# Designing a minibinder against a DUF4332 domain-containing protein

The target was a DUF4332 domain-containing protein from Candidatus Woesearchaeota.

Target sequence: MNILKINTLAEAEKAMKEIGVSTEGIEQMKKKAIHKVIKLKGLDIRAANILKQQILSIGGDLACSKKASMLKGNKTDAILMGTLKQYEQLIPKLEKQPYGLQKIKEKLKSILI

Starting binder: MSEKEVKKLERKVKKYFGMTLEQFYNKFVRSGIGKAFGDLTPEELEAALELIKLHVDFQKANQ

Computed backbone of the complex, before any changes:
């Protein structure tokens, strides 16, 4: 077995094409090969907790402080962890959401481009 | 939170997420607080219950 270093969709497509994955299969799977760890600064503590629950439900995660997890304070930094496919699935879950989650949605959209 | 309110919260967690209060805590809350449900101090338990209520209210609002 070999550990691959795949950082872009083009690299994922190339690797999948080399082993004979179909064009439809590549489109369905390539975003699952790209993991991004995203630091979010100055989140509303409720937004951070909601975001954690939403990304956990689709197989990613979010790290925040114990203080933020106990709903103490107003703002927190966080570390969002997931594949591009998981972020694509997260975006519609953030539609019409309070606590500044709309801005997070827009930033996630820019990463997918 | 009163015993009556906790029972109501348990029913809502089952309704909206299909799990028990402790199952929800383990999946969505435990990694943030860093303790097993049974090991929570009274302050930590109250914070966990308020957080679970936030998630229920969020899920209800998005139906």
């Amino acid at each position: 077995m070999n550990i691959l270093k795949i950082n872009t969709l083009a690299e994922a497509e190339k690797a999948m094409k080399e082993i004979g994955v179909s064009t439809e299969g590549i489109e369905q799977m390539k975003k699952k090969a790209i993991h991004k760890v995203i630091k979010l600064k100055g989140l509303d503590i409720r937004a951070a907790n909601i975001l954690k629950q939403q990304i956990l439900s689709i197989g990613g995660d979010l790290a925040c402080s114990k203080k933020a997890s106990m709903l103490k304070g107003n703002k927190t930094d966080a570390i969002l962890m997931g594949t591009l496919k998981q972020y694509e699935q997260l975006i519609p879950k953030l539609e019409k959401q309070p606590y500044g989650l709309q801005k997070i949605k827009e930033k996630l959209k820019s990463i997918l481009i | 939170m009163s015993e009556k309110e906790v029972k109501k919260l348990e029913r809502k967690v089952k309704k909206y997420f299909g799990m028990t209060l402790e199952q929800f805590y383990n999946k969505f809350v435990r990694s943030g607080i860093g303790k097993a449900f049974g090991d929570l101090t009274p302050e930590e338990l109250e914070a966990a219950l308020e957080l679970i209520k936030l998630h229920v209210d969020f899920q209800k609002a998005n139906q």

All structures and binding changes described here were predicted by computer, and none was measured at the bench.

## F28Y

Binder F28, in helix 2, packed against target Q53, L56 and S57. Carrying F28Y, the binder was predicted to bind better than the starting design, and this variant became the working design. Tyrosine kept the same partners. Its hydroxyl may have suited the partly polar patch, although no new hydrogen bond appeared.

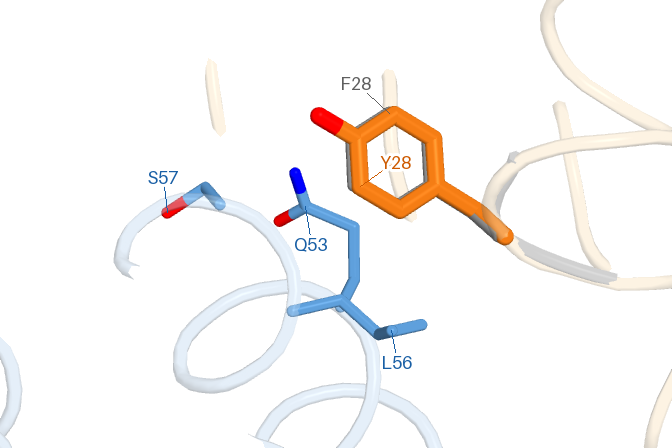
F28Y beside target Q53, L56 and S57, with the old side chain gray, the new one orange and target residues blue. Only one of the repeated predictions is pictured each time, with dashes for its possible hydrogen bonds; the discussion ignores those that don't recur across predictions.

## Y28Q

Y28Q replaced the ring lying on target Q53, L56 and S57 with a flexible amide. When it was applied, predicted binding weakened sharply. No reliable bound arrangement emerged, suggesting that polarity could not substitute for a broad aromatic face.

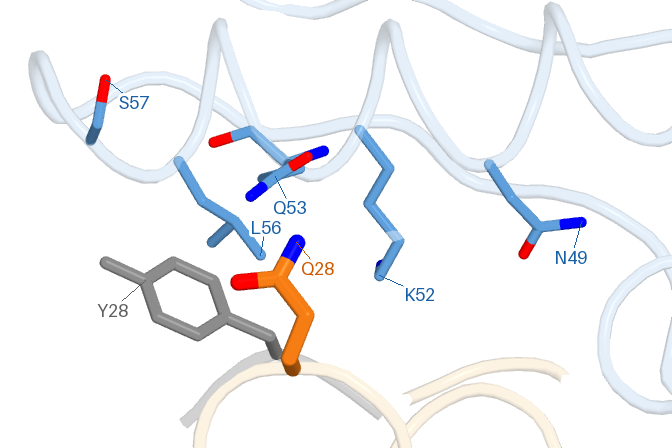
Y28Q with target N49, K52, Q53, L56 and S57.

## L54F

Binder L54, in helix 3, rested on target R46 and I50. L54F yielded a looser predicted binder than the working design. Phenylalanine kept both partners and reached target L71, while binder F17, H55 and Q59 gained contacts with target Q53. However, binder Y28 left target S57, binder E44 lost its packing on target M70, and binder K35 moved away from target K66. The larger ring probably shifted the binder's seating, at a net cost.

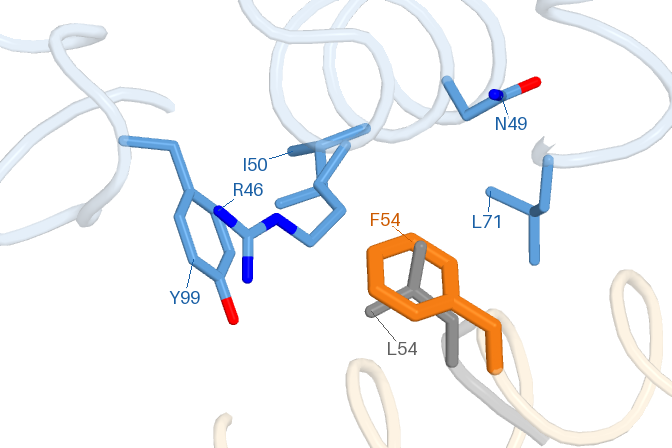
L54F with target R46, N49, I50, L71 and Y99.

## G32A

Binder G32, in helix 2, made a backbone hydrogen bond to target S69. The G32A variant appeared, by prediction, to bind much less strongly than the working design. Its position on the target became uncertain. Even a methyl group may have obstructed the close backbone approach that glycine allowed.

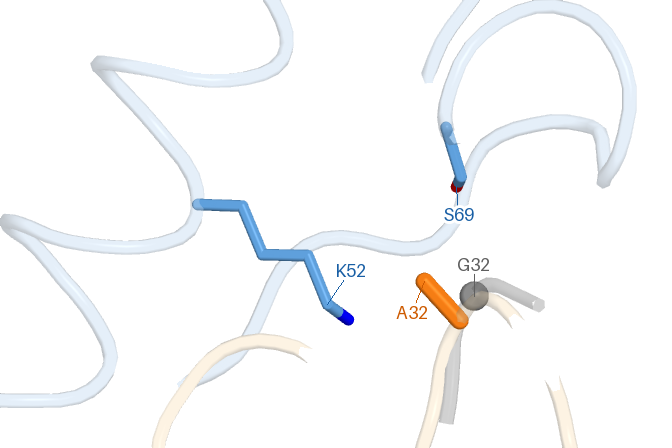
G32A with target K52 and S69.

## I33V

Binder I33, in helix 2, only grazed target K66, S69 and M70. With I33V, the binder was impaired in predicted binding. Valine packed on target M70, but the salt bridge between binder E44 and target K66 disappeared, a loss that may have outweighed the added packing.

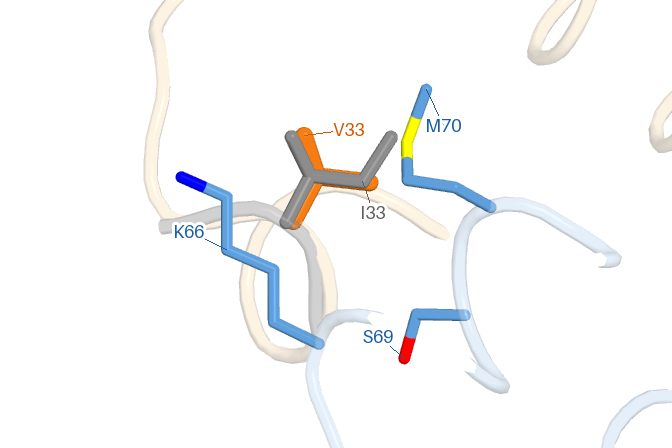
I33V with target K66, S69 and M70.

## L54Y

L54Y substituted tyrosine for the leucine lying against target R46 and I50. Contact with the target was expected to weaken greatly, and no dependable pose was found. As with phenylalanine, the ring was probably too bulky, and the hydroxyl may have added to the misfit.

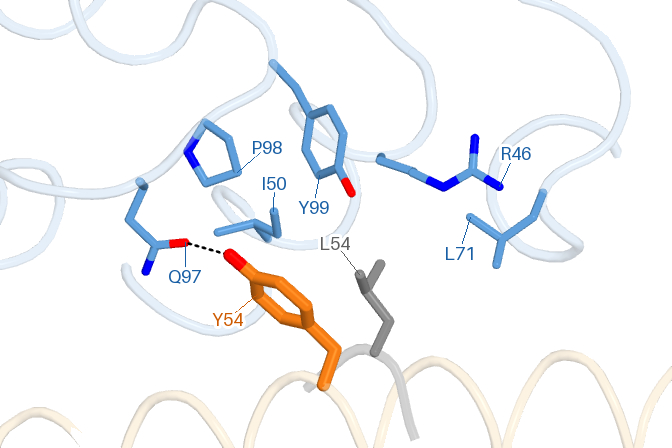
L54Y with target R46, I50, L71, Q97, P98 and Y99.

## H55L

Binder H55, in helix 3, packed on target N49 and Q53. H55L gave a tighter predicted binder and was carried forward. Leucine retained target Q53 and exchanged N49 for I50, while binder F17 settled against target Q53. An aliphatic side chain plausibly matched the nonpolar I50 better than a polar imidazole did.

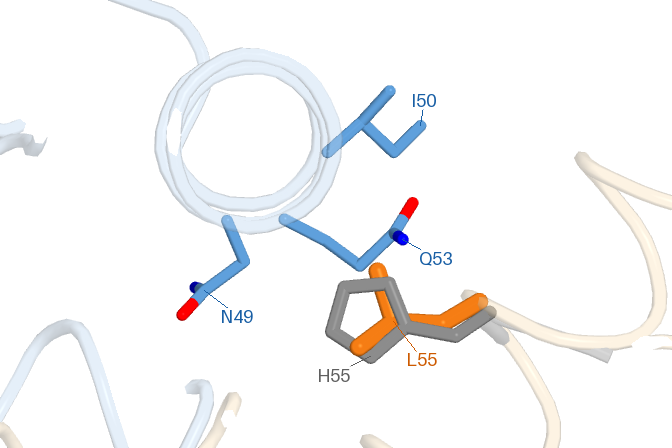
H55L with target N49, I50 and Q53.

## F17K, F24M, Y28N and I33Y

Binder F17, in helix 1, packed on target Q53, which binder F24 only brushed. Binder Y28 covered target Q53, L56 and S57, and binder I33 now lay on target M70. The variant combining F17K, F24M, Y28N and I33Y was predicted to bind far less strongly than the working design.

Binder Y33 packed on target S69 and M70 and hydrogen-bonded to the S69 backbone, but binder K17, M24 and N28 made only glancing contacts. Lost aromatic packing around target Q53 was a likely cause, though no single mutation could be blamed.

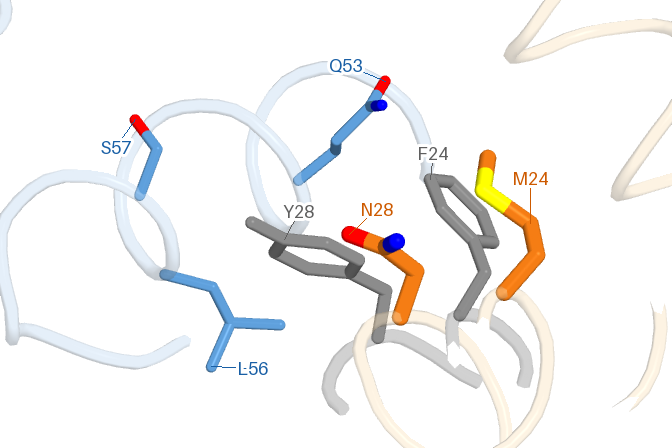
Y28N and F24M with target Q53, L56 and S57.

## K27Q, Y28F, A47S and Q59G

Binder K27 skimmed target L56, beside the patch covered by Y28. In helix 3, binder A47 packed on target M70, and binder Q59 lightly touched target Q53 and Q54. Carrying K27Q, Y28F, A47S and Q59G, the binder was severely impaired in predicted binding.

Binder Q27 and F28 kept their predecessors' contacts, S47 added a hydrogen bond to the target M70 backbone, and G59 had no steady partner. Elsewhere, binder F17 left target Q53, binder E43 came off target M70, and binder K35 drew away from target K66. The lost packing may have mattered, as may undoing F28Y or placing glycine in a helix, but these effects were inseparable.

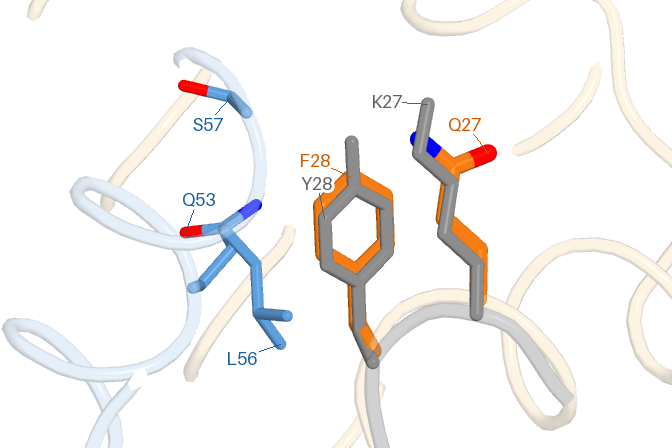
Y28F and K27Q with target Q53, L56 and S57.

## L54F alongside L55

With leucine at position 55, binder L54 packed only on target R46. When L54F was applied in this setting, computed binding fell steeply. This time no trustworthy pose remained, suggesting that the neighboring mutation had left the site even less tolerant of a ring.

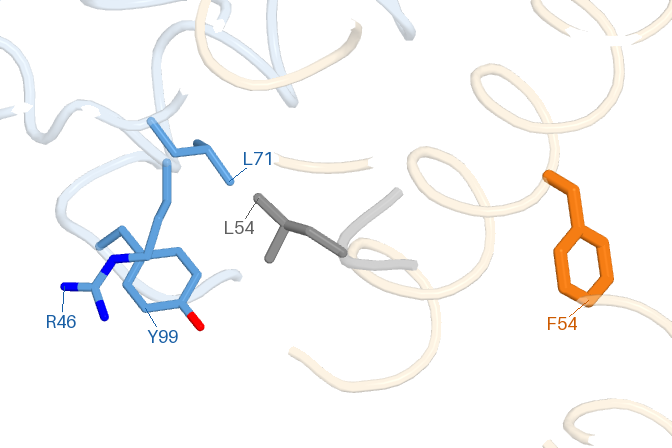
L54F laid onto the earlier design's pose, with target R46, L71 and Y99.

## G32I, L55M, F58W and Q59N

Binder G32 lay just within reach of target S65, K66 and S69. Binder L55 packed on target I50 and Q53, binder F58 on target I50, Q54 and Q97, and binder Q59 grazed target Q53 and Q54. Together, G32I, L55M, F58W and Q59N yielded a much looser predicted binder. The complex could not be modelled with confidence. Given the alanine result, isoleucine at position 32 was a suspect, but the other mutations may also have contributed.

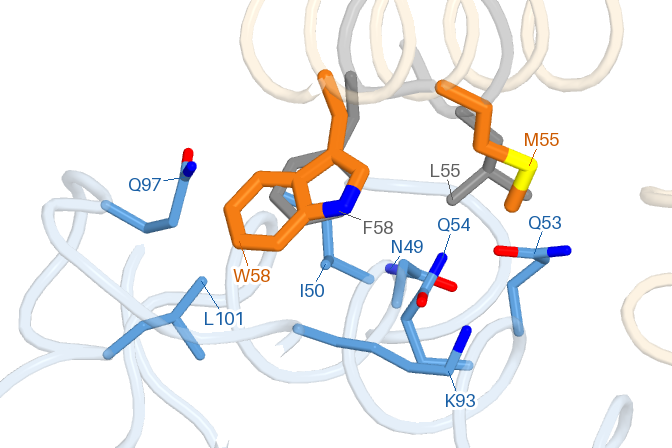
F58W and L55M with target N49, I50, Q53, Q54, K93, Q97 and L101.

## F24A, E43K, L55K and F58H

Binder F24 brushed target Q53, while binder L55 and F58 flanked target I50. Binder E43 packed on target M70 and formed a salt bridge with target K72. The variant with F24A, E43K, L55K and F58H seemed, in the prediction, to bind far more weakly than the working design. It found no convincing placement. Charge reversal opposite target K72 and polar groups against target I50 were both plausible causes, though neither was tested alone.

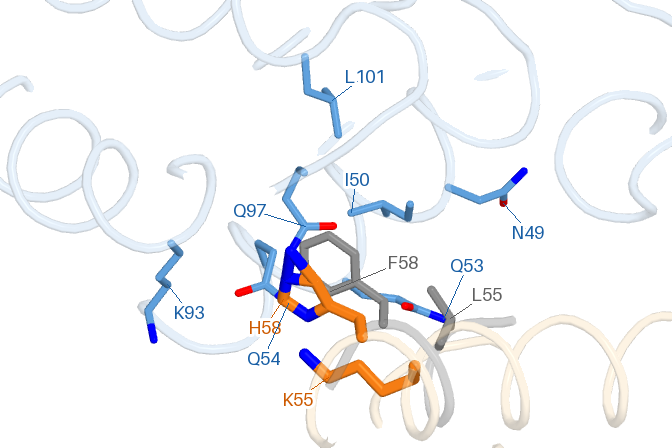
F58H and L55K with target N49, I50, Q53, Q54, K93, Q97 and L101.

## K27R, R30K, F37Y and L49R

Binder K27 made slight contact with target L56, whereas binder R30, F37 and L49 had no steady target partners. Carrying K27R, R30K, F37Y and L49R, the binder was improved in predicted binding, and this variant became the working design. Binder R27 grazed target L56 and S57, and the other new residues stayed clear of the interface. The contacts did not explain the gain, and no one mutation could be credited.

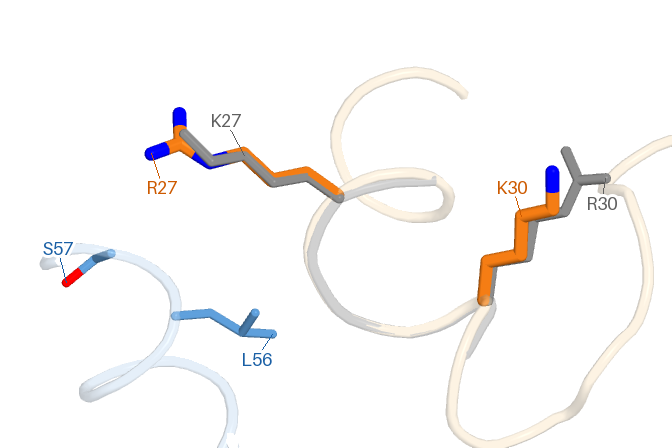
K27R and R30K with target L56 and S57.

## Y28L, E43A, L54Y and Q59R

Binder Y28 lay across target Q53, L56 and S57, and binder E43 engaged target M70 and K72. Binder L54 rested on target R46, and binder Q59 skimmed target Q54. When Y28L, E43A, L54Y and Q59R were applied, binding was expected to weaken drastically. No reliable pose emerged. L54Y had been damaging alone, but removing an aromatic ring and a salt bridge could also have played a part.

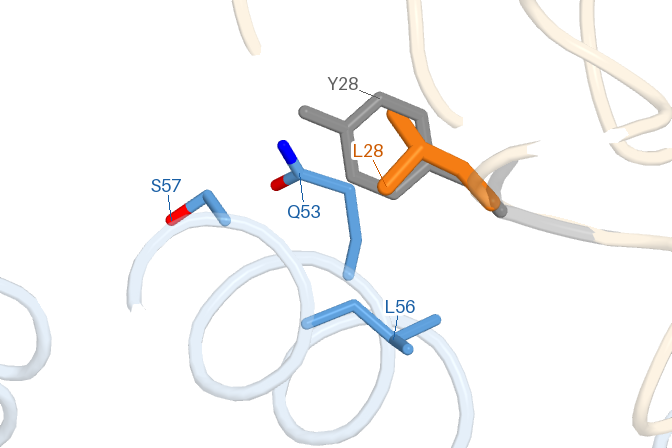
Y28L with target Q53, L56 and S57.

## F17L

Binder F17 reached from helix 1 to pack on target Q53. F17L produced a far looser predicted binder. Leucine made no lasting target contact. Binder L55 gained target N49, and binder K35 moved away from the like-charged target K66, but neither change compensated. The ring's reach and flat face probably mattered more than hydrophobicity alone.

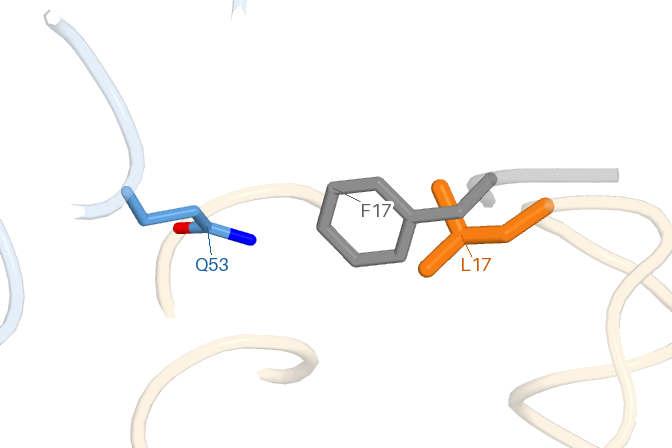
F17L with target Q53.

## G32E, R49F, F58T and A61K

Binder G32 lightly touched target K52, S65, K66 and S69, and binder F58 packed on target I50, Q54 and Q97. Binder R49 and A61 had no steady target contact. The variant bearing G32E, R49F, F58T and A61K was predicted to bind much less strongly than the working design. Its bound position was unresolved. Glutamate may have crowded position 32 despite the nearby target lysines, and threonine offered less packing surface than phenylalanine, but their shares of the loss remained unknown.

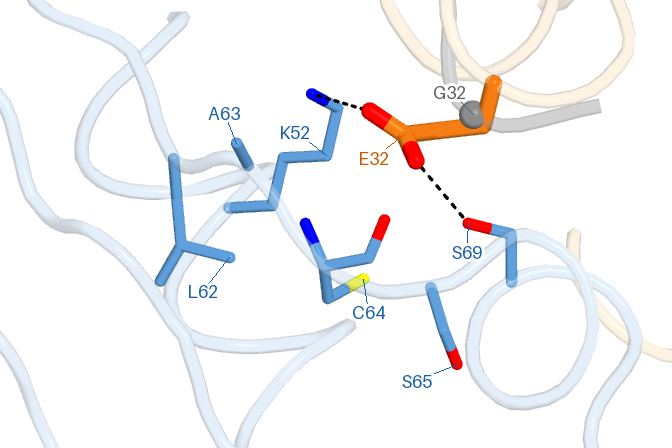
G32E with target K52, L62, A63, C64, S65 and S69.

## The final design

The best design carried K27R, F28Y, R30K, F37Y, L49R and H55L. It was predicted to bind far better than the starting design, with a confidently modelled interface.

Final binder: MSEKEVKKLERKVKKYFGMTLEQFYNRYVKSGIGKAYGDLTPEELEAARELIKLLVDFQKANQ

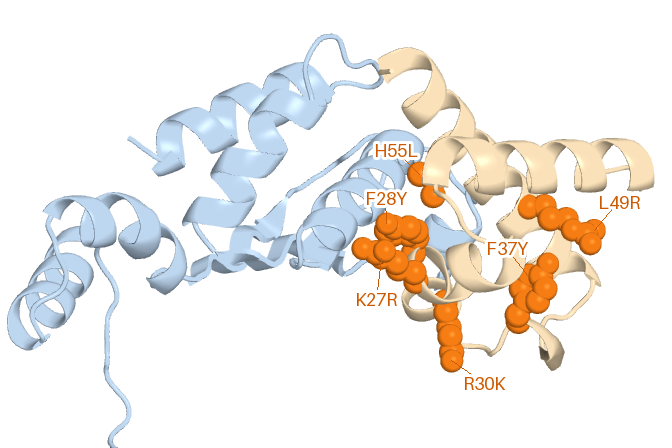
The final complex, with the target pale blue, the binder pale orange and side chains that differ from the start as orange spheres.

## What the target wants from a binder

The predictions favored aromatic and aliphatic packing on the target helix bearing Q53. Binder position 17 preferred phenylalanine to leucine, and position 28 did best with tyrosine across target Q53, L56 and S57. Leucine suited position 55, against target I50 and Q53, and position 54, against target R46. Binder F58 covered target I50, Q54 and Q97, although its replacements were tried only in combination.

Around target M70, the favored design kept binder I33 and A47, with binder E43 and E44 forming salt bridges to target K72 and K66. Binder L51 packed on target N49 and L71, and binder S31 and N62 hydrogen-bonded to target K52 and Q97, respectively. These last contacts were never probed by mutation.

The predictions argued against replacing glycine at binder position 32, putting a ring at 54, shortening I33 to valine, or removing the rings at 17 and 28. Added contacts did not ensure better predicted binding when established ones were lost.